The binder covers a surface of the ribonuclease P protein component from a Patescibacteria bacterium where a helix lies beside a sheet, exposing hydrophobic side chains among basic ones.

Target: MLKKANRINTTRELQKVYRGGKTLHTPALVVKFVAKLKTRIGFVISKKVSKQAVTRNRIKRVLREFMRVSIKKIQPGDYMIVVKPGADKYETFLIREQLEKSLKRSGLWQE

Starting minibinder, 74 residues: GNDPEAKKIMEIFAAMVAIWDKYGPEIKKAKSLKAKKAIVAKVRAEHKKAAGDKMSDKQVDKHVNDGMGYYLNQ

Computed backbone of the complex, before any changes:
Amino acid sequence: MLKKANRINTTRELQKVYRGGKTLHTPALVVKFVAKLKTRIGFVISKKVSKQAVTRNRIKRVLREFMRVSIKKIQPGDYMIVVKPGADKYETFLIREQLEKSLKRSGLWQE
Amino acid sequence: GNDPEAKKIMEIFAAMVAIWDKYGPEIKKAKSLKAKKAIVAKVRAEHKKAAGDKMSDKQVDKHVNDGMGYYLNQ
């Protein structure tokens, strides 16, 4: 479970990530990132991805768990992870793999 | 949570992301950089419309420019 301190909690924080920051694309995802001293993570999964809430919640859970275990390995900052409508054609494991690869290729992974 | 403004922003973000999904196949099929850039101009126009007064043109352009490199190499 992602700790409360690591969740984007306010409209102001959301607006800053939304309006600015670096934008990364994968086949299934868009990631917005703004460098900060502490890491906060938010997710956007619209009904266009799947009408089934169980499917949307499964995708969110897998990506959230990946980000949770990665907190000490990624650059501190605000991450907004947006799932593309076409994501439902991928196995959830592959969507997670796309997220990991994007963080590594963009220099946000800090071994 | 209950903030209508936050919900609006998230909906705009989802809409902007969906625009890339809509045009991505067309960008992939285009046979020249010039043709691909013409499609990205449509993407920019739709992003500006979706953002309304919630983002400046500069903010929209940054979002589009960051995505352009990914899709131009498809």

Binder helix 1 runs from target T11, L14 and Y18 across strand residues V44, M80 and V82 to P85, while helix 3 lies against target T23 and H25. All structures and outcomes here are predictions, with no affinity measurements behind them. Each trial alters the template, meaning the best design so far.

## Trial 1

Q: Does K54D+Y70L give the target a stronger partner than the template?

A: No, a weaker one is predicted. Loop residue K54 hydrogen-bonds through its backbone to target R19, and Y70 in helix 3 rests on target H25 and T26. The variant has no reliable pose, so either the charge reversal or the lost ring could be responsible. The template stays.

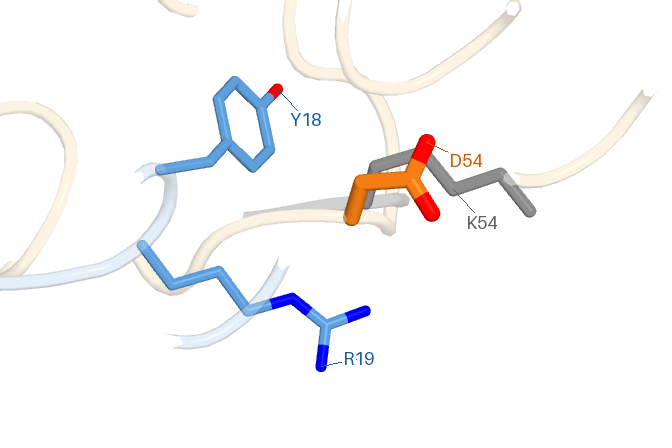
K54D overlaid on the earlier pose near target Y18 and R19, with the old side chain gray, the new one orange and target residues blue. The close-ups each come from a single predicted structure, whose polar contacts are dashed; the description keeps to bonds found in a majority of the models.

## Trial 2

Q: If I9F+D66Q were the only difference, would binding remain the same?

A: Yes, about the same is expected. In helix 1, F9 keeps target Q15 but trades L14 and Y18 for T11. In helix 3, Q66 still meets target T23 and adds a hydrogen bond to the G21 backbone. Binder F13 loses target K32 and V82. Gains and losses may cancel, and neither replacement is kept.

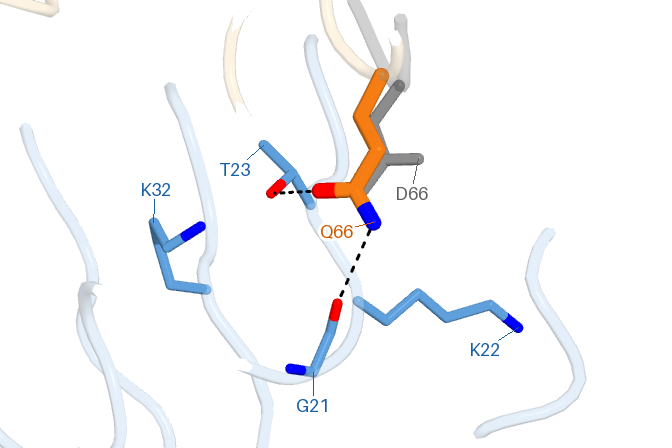
D66Q near target G21, T23 and K32.

## Trial 3

Q: In what direction, if any, would I9L+Q59R move binding?

A: Downward, by prediction. I9 sits against target L14, Q15 and Y18, and Q59 in helix 3 against target R19. The new contacts are uncertain, but leucine branches differently and arginine could repel R19. Both are discarded.

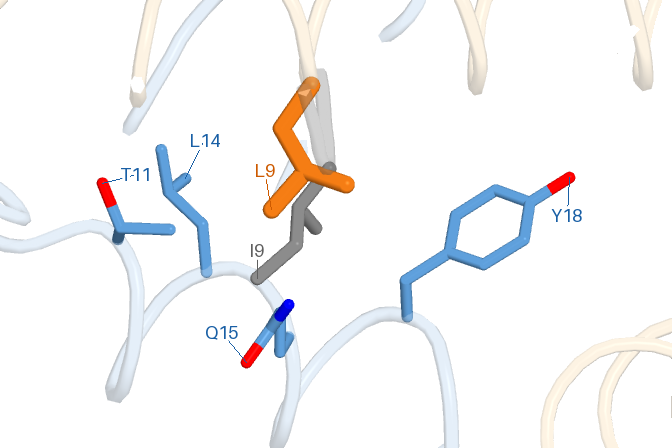
I9L near target L14, Q15 and Y18.

## Trial 4

Q: What's E5K+K62P likely to do to binding?

A: Likely diminish it, as modelled. E5 in helix 1 grazes target Q15, and K62 touches target G21. The variant cannot be placed confidently; proline may disrupt helix 3, and K5 brings positive charge toward a basic protein. The template stands.

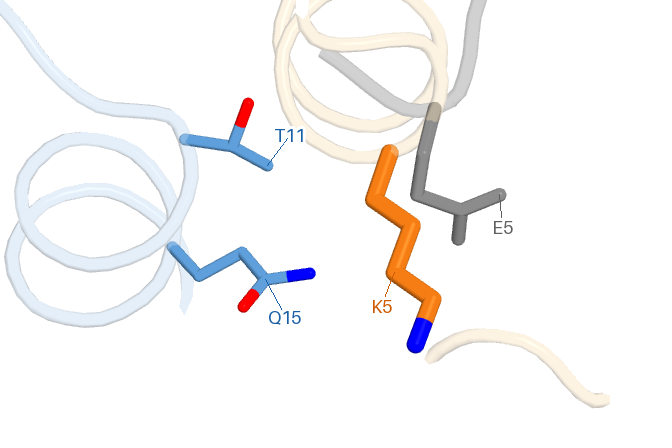
E5K overlaid on the earlier pose near target T11 and Q15.

## Trial 5

Q: Does M10A make a stronger partner?

A: No, a weaker one is computed. M10 reaches from helix 1 to target L14 and V44. No dependable pose emerges, but alanine is probably too short to cover this hydrophobic patch. Methionine stays.

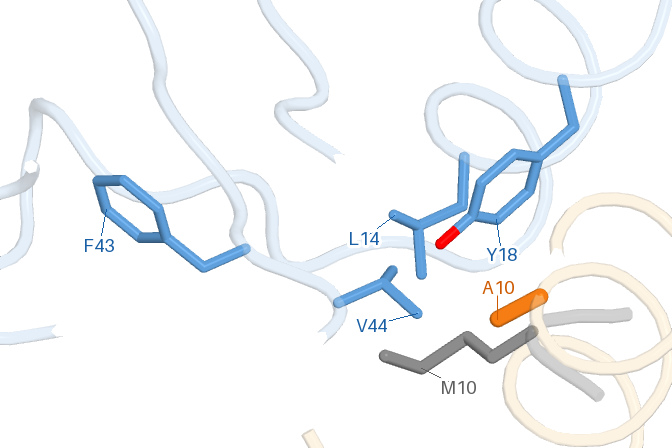
M10A near target L14, F43 and V44.

## Trial 6

Q: With only D3N+Y70I changed, would binding remain the same?

A: No, it is predicted to decrease. Loop residue D3 hydrogen-bonds to target T11, and binder Y70 lies on target H25 and T26. The new arrangement is unresolved, though neutral asparagine may accept that bond less well and isoleucine lacks a flat ring. Neither is kept.

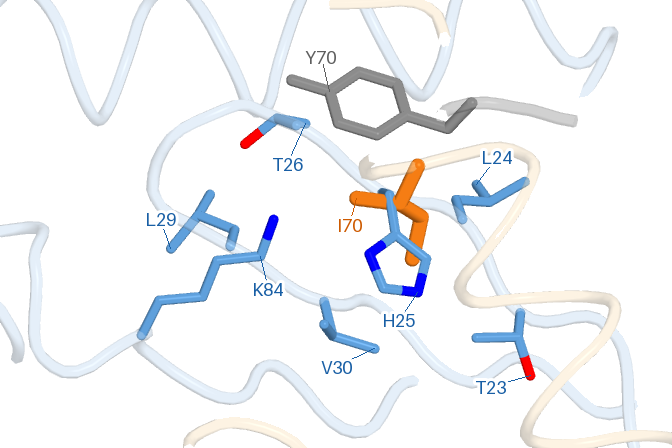
Y70I overlaid on the earlier pose near target H25 and T26.

## Trial 7

Q: Which way, if any, would F13H+A18R move binding?

A: Downward, as modelled. In helix 1, F13 nestles among target Y18, K32, M80 and V82, while A18 meets target P85. Without a trustworthy pose, one can only infer that polar histidine or bulky, charged arginine suits these largely nonpolar contacts poorly. Both are dropped.

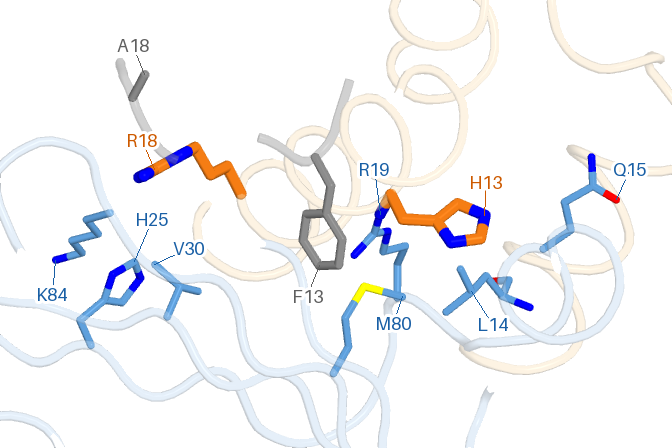
F13H+A18R with target L14, V30, M80 and K84.

## Trial 8

Q: What's F13M likely to do to binding?

A: Likely enhance it, according to the prediction. M13 keeps target Y18 and M80 but gives up K32 and V82, so the contacts alone do not explain the gain. A flexible hydrophobic chain may settle here more easily than a rigid ring. This variant becomes the template.

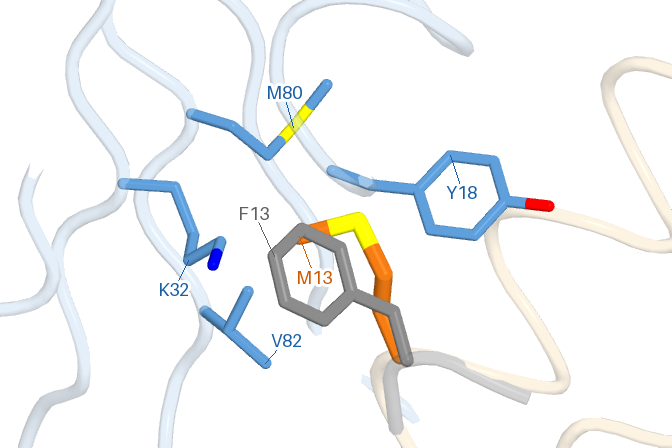
F13M near target Y18, K32, M80 and V82.

## Trial 9

Q: Does I9P+W20Q+K54V+Y70D give the target a stronger partner?

A: No, a far weaker one is predicted. In the template, I9 and the K54 backbone engage the target helix around Y18, while W20 and Y70 touch target H25. The variant's placement is uncertain. Proline may distort helix 1, and losing both rings may uncover H25. None is kept.

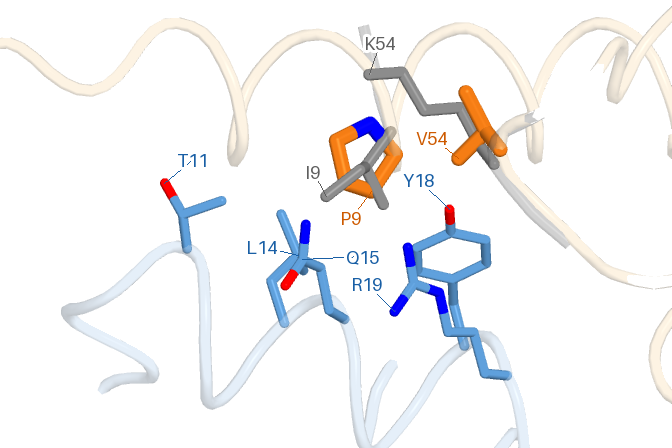
I9P+K54V overlaid on the earlier pose near target L14, Y18 and R19.

## Trial 10

Q: Would binding remain the same with E5I+I9V+A18G+Y70W?

A: No, it is expected to fall sharply. Binder E5 touches target T11, I9 the same target helix, A18 target P85, and Y70 target H25 and T26. No firm pose shows what changes, but valine shortens the reach, glycine can loosen a helix, and tryptophan may crowd its neighbours. The template stays.

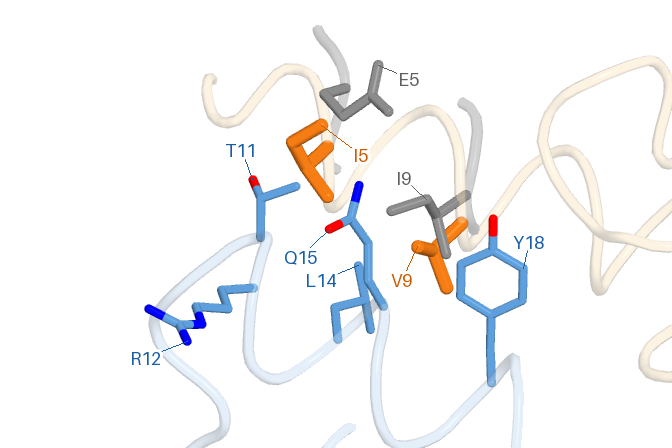
E5I+I9V overlaid on the earlier pose near target T11, L14 and Q15.

## Trial 11

Q: In what direction, if any, would M13I+M55I move binding?

A: Steeply downward, by prediction. M13 contacts target Y18 and M80, and loop residue M55 contacts target Y18 and R19. The new contacts are unknown, but shorter, branched isoleucine may not fit around Y18 as methionine does. Both methionines remain.

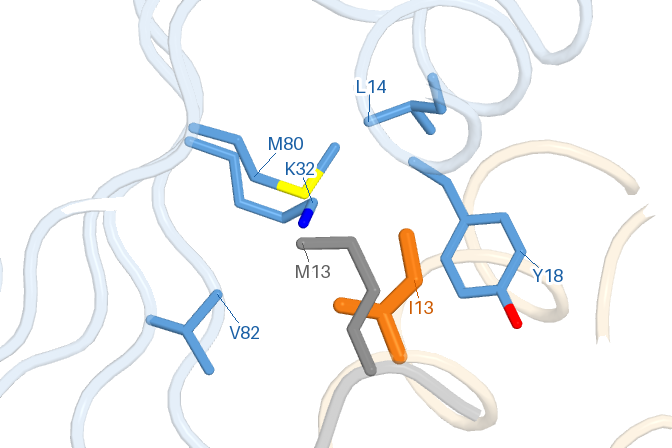
M13I near target Y18, M80 and V82.

## Trial 12

Q: What's K54N+D66L+Y70R+Y71W likely to do to binding?

A: Greatly diminish it, as computed. Template hydrogen bonds join the K54 backbone to target Y18 and R19, D66 to target T23, and Y71 to target K84; both binder tyrosines touch target H25. The variant has no convincing pose. Leucine's side chain cannot hydrogen-bond, and arginine may be unwelcome on a basic surface. All are discarded.

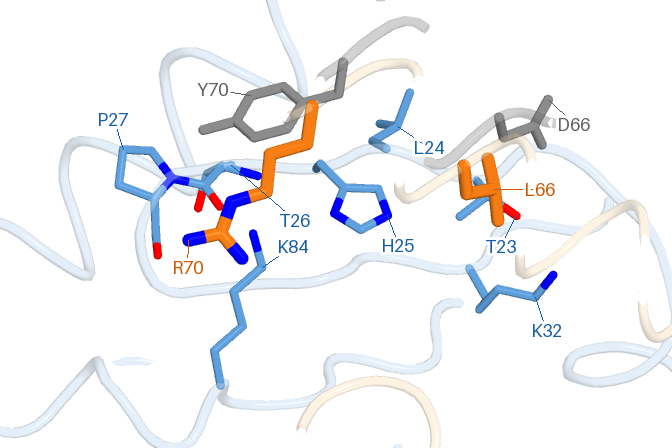
D66L+Y70R overlaid on the earlier pose near target T23, H25 and K84.

## Trial 13

Q: Does A14R+K62R make a stronger partner?

A: No, a much weaker one is predicted. A14 in helix 1 brushes target V44, S46 and V82, and K62 hydrogen-bonds to the target G21 backbone. The resulting geometry is unclear. Crowding by binder R14 is plausible, though K62R may contribute. Neither carries forward.

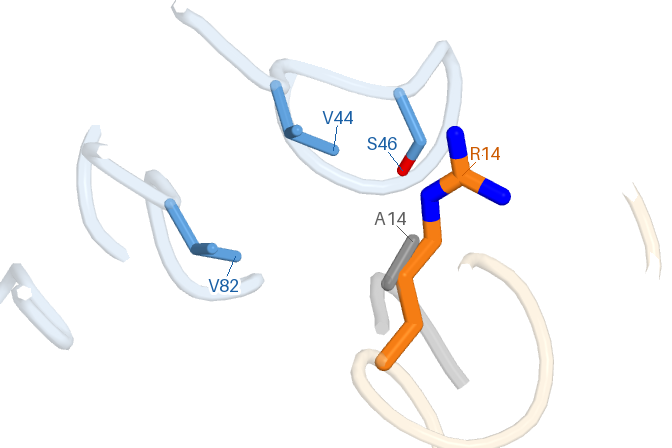
A14R near target V44, S46 and V82.

## Trial 14

Q: If D3E+V17T+A18I+D21E were the only difference, would binding hold steady?

A: No, a large decrease is expected. D3 bonds to target T11, V17 rests on target V30, V82 and K84, and A18 and D21 meet the target loop around P85. No reliable pose results, but threonine adds polarity to a hydrophobic patch, and the larger side chains may fit poorly. The template stands.

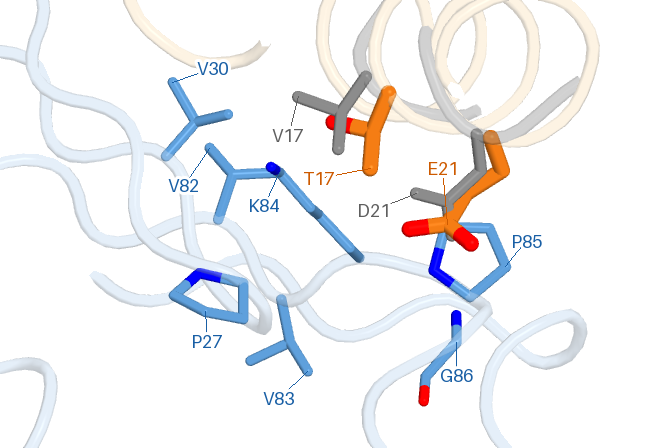
V17T+D21E overlaid on the earlier pose near target V30, V82, K84 and P85.

## Trial 15

Q: Which way, if any, would M16E+D21A move binding?

A: Upward, as modelled. In helix 1, M16 has no steady contact, whereas E16 touches target Y18 and hydrogen-bonds to it, a natural pairing of carboxylate and tyrosine. A21 keeps target P85 but loses K84 and the bond to the G86 backbone. Binder A6, I12 and M13 gain contacts with target T11, Y18 and L14, respectively. Helix 1 may seat better, though neither replacement is isolated. Both enter the template.

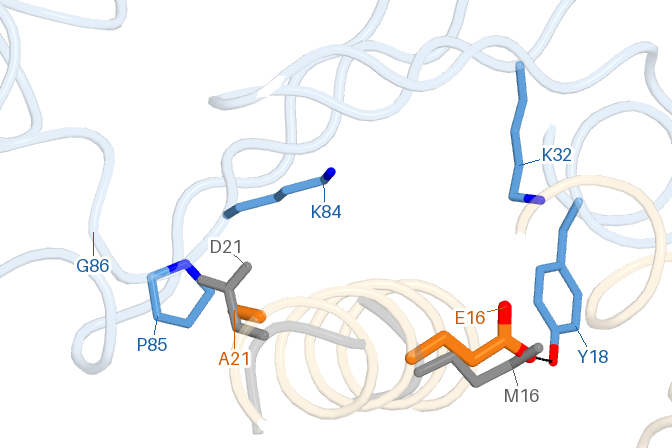
M16E+D21A near target Y18, K84, P85 and G86.

## Trial 16

Q: What's H47F+H63Q likely to do to binding?

A: Likely enhance it, by prediction. H47 in helix 2 has no steady target contact, and F47 only skims target Y18. In helix 3, Q63 stays against Y18 but loses histidine's bonds to the target backbone. Binder A6 swaps packing for a backbone hydrogen bond to target T11, while I9 and M13 lose some packing. These contacts do not readily explain the gain. Both replacements carry forward.

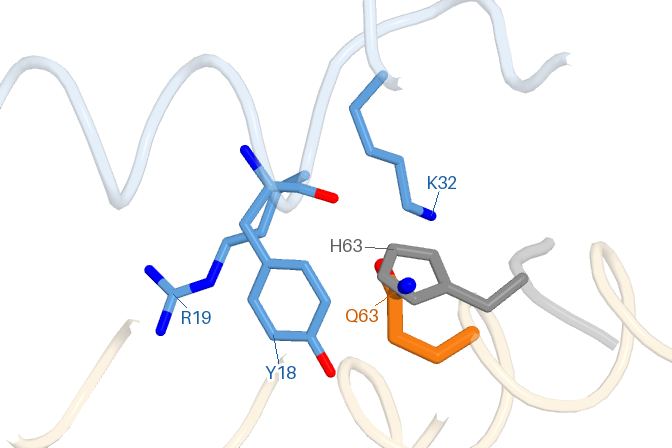
H63Q near target Y18, R19 and K32.

## Trial 17

Q: Does A6D+A14I+E16M+Q59E give the target a stronger partner?

A: No, a roughly equivalent one is predicted. D6 and E59 form salt bridges with target R12 and R19, and I14 presses on target V44 and S46, which alanine only grazes. However, M16 loses the hydrogen bond to target Y18, binder D3 its bond to target T11, and binder I9 its contact with target L14. These changes may balance. The template stays.

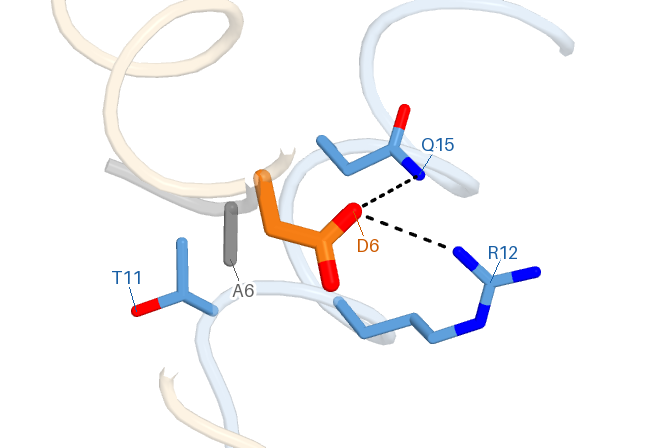
A6D near target T11, R12 and Q15, with the old binder overlaid on the new pose.

## Trial 18

Q: Would binding remain the same with M13F+F47H?

A: No, it is computed to decrease. F13 adds target K32, V44 and V82 to methionine's contacts, H47 loses the light touch on target Y18, and binder Q63 and D66 gain hydrogen bonds. More contacts thus need not mean a better fit. The result agrees with trial 8, though F47H may contribute. Neither is kept.

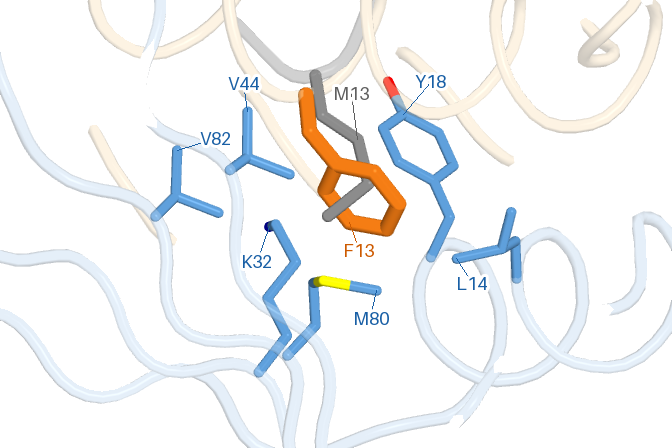
M13F near target Y18, K32, V44, M80 and V82.

## Trial 19

Q: In what direction, if any, would M10K+A21V+G24A+D61N move binding?

A: Upward, by prediction. K10 retains target L14 and V44, presumably because its long carbon chain supplies the reach that alanine lacks. V21 adds target K84 alongside P85, and binder Y71 regains target H25. Binder positions 24 and 61 have no steady target contact before or after. No single replacement can be credited, and all are kept.

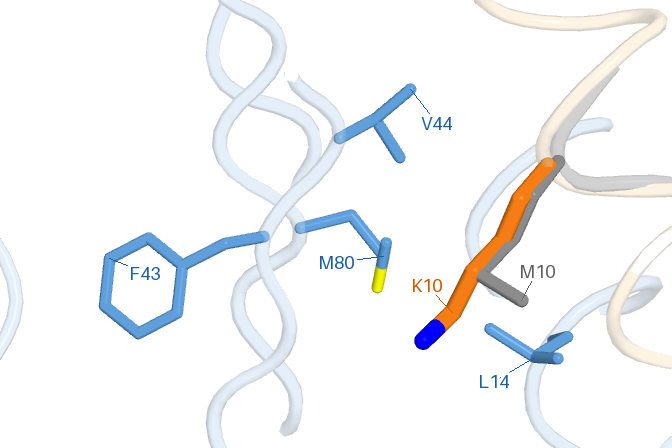
M10K near target L14, V44 and M80.

## What the target wants

The best design comes from trial 19. It carries M10K+F13M+M16E+D21V+G24A+H47F+D61N+H63Q, has a confidently modelled interface, and is predicted to bind far better than the start.

Final sequence: GNDPEAKKIKEIMAAEVAIWVKYAPEIKKAKSLKAKKAIVAKVRAEFKKAAGDKMSDKQVNKQVNDGMGYYLNQ

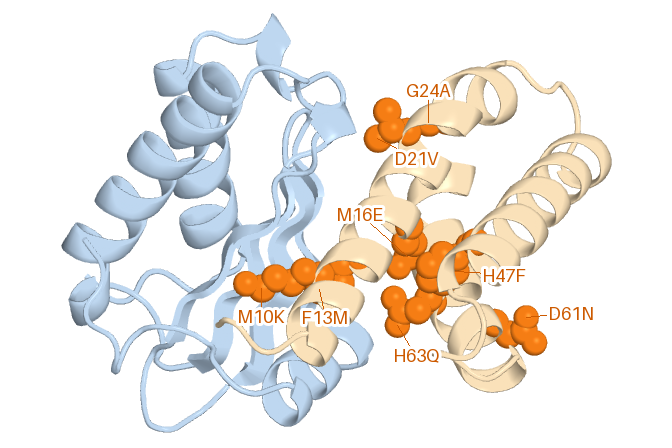
The final complex, with the target pale blue, the binder pale orange and side chains that differ from the start as orange spheres.

The predictions favor an interface carried by binder helix 1. The clearest preferences are flexible methionine at position 13, against target Y18 and M80, and a long side chain at 10, over target L14 and V44. Combined replacements suggest, less firmly, isoleucine at 9, glutamate at 16 to bond with target Y18, and compact nonpolar residues at 17, 18 and 21. Elsewhere, they support keeping binder M55 beside target Y18, and tyrosines at 70 and 71 against target H25.

The predictions disfavor alanine at binder position 10 and, with the same caution about combinations, prolines within the helices, histidine or isoleucine at 13, and arginine at 14 or 18.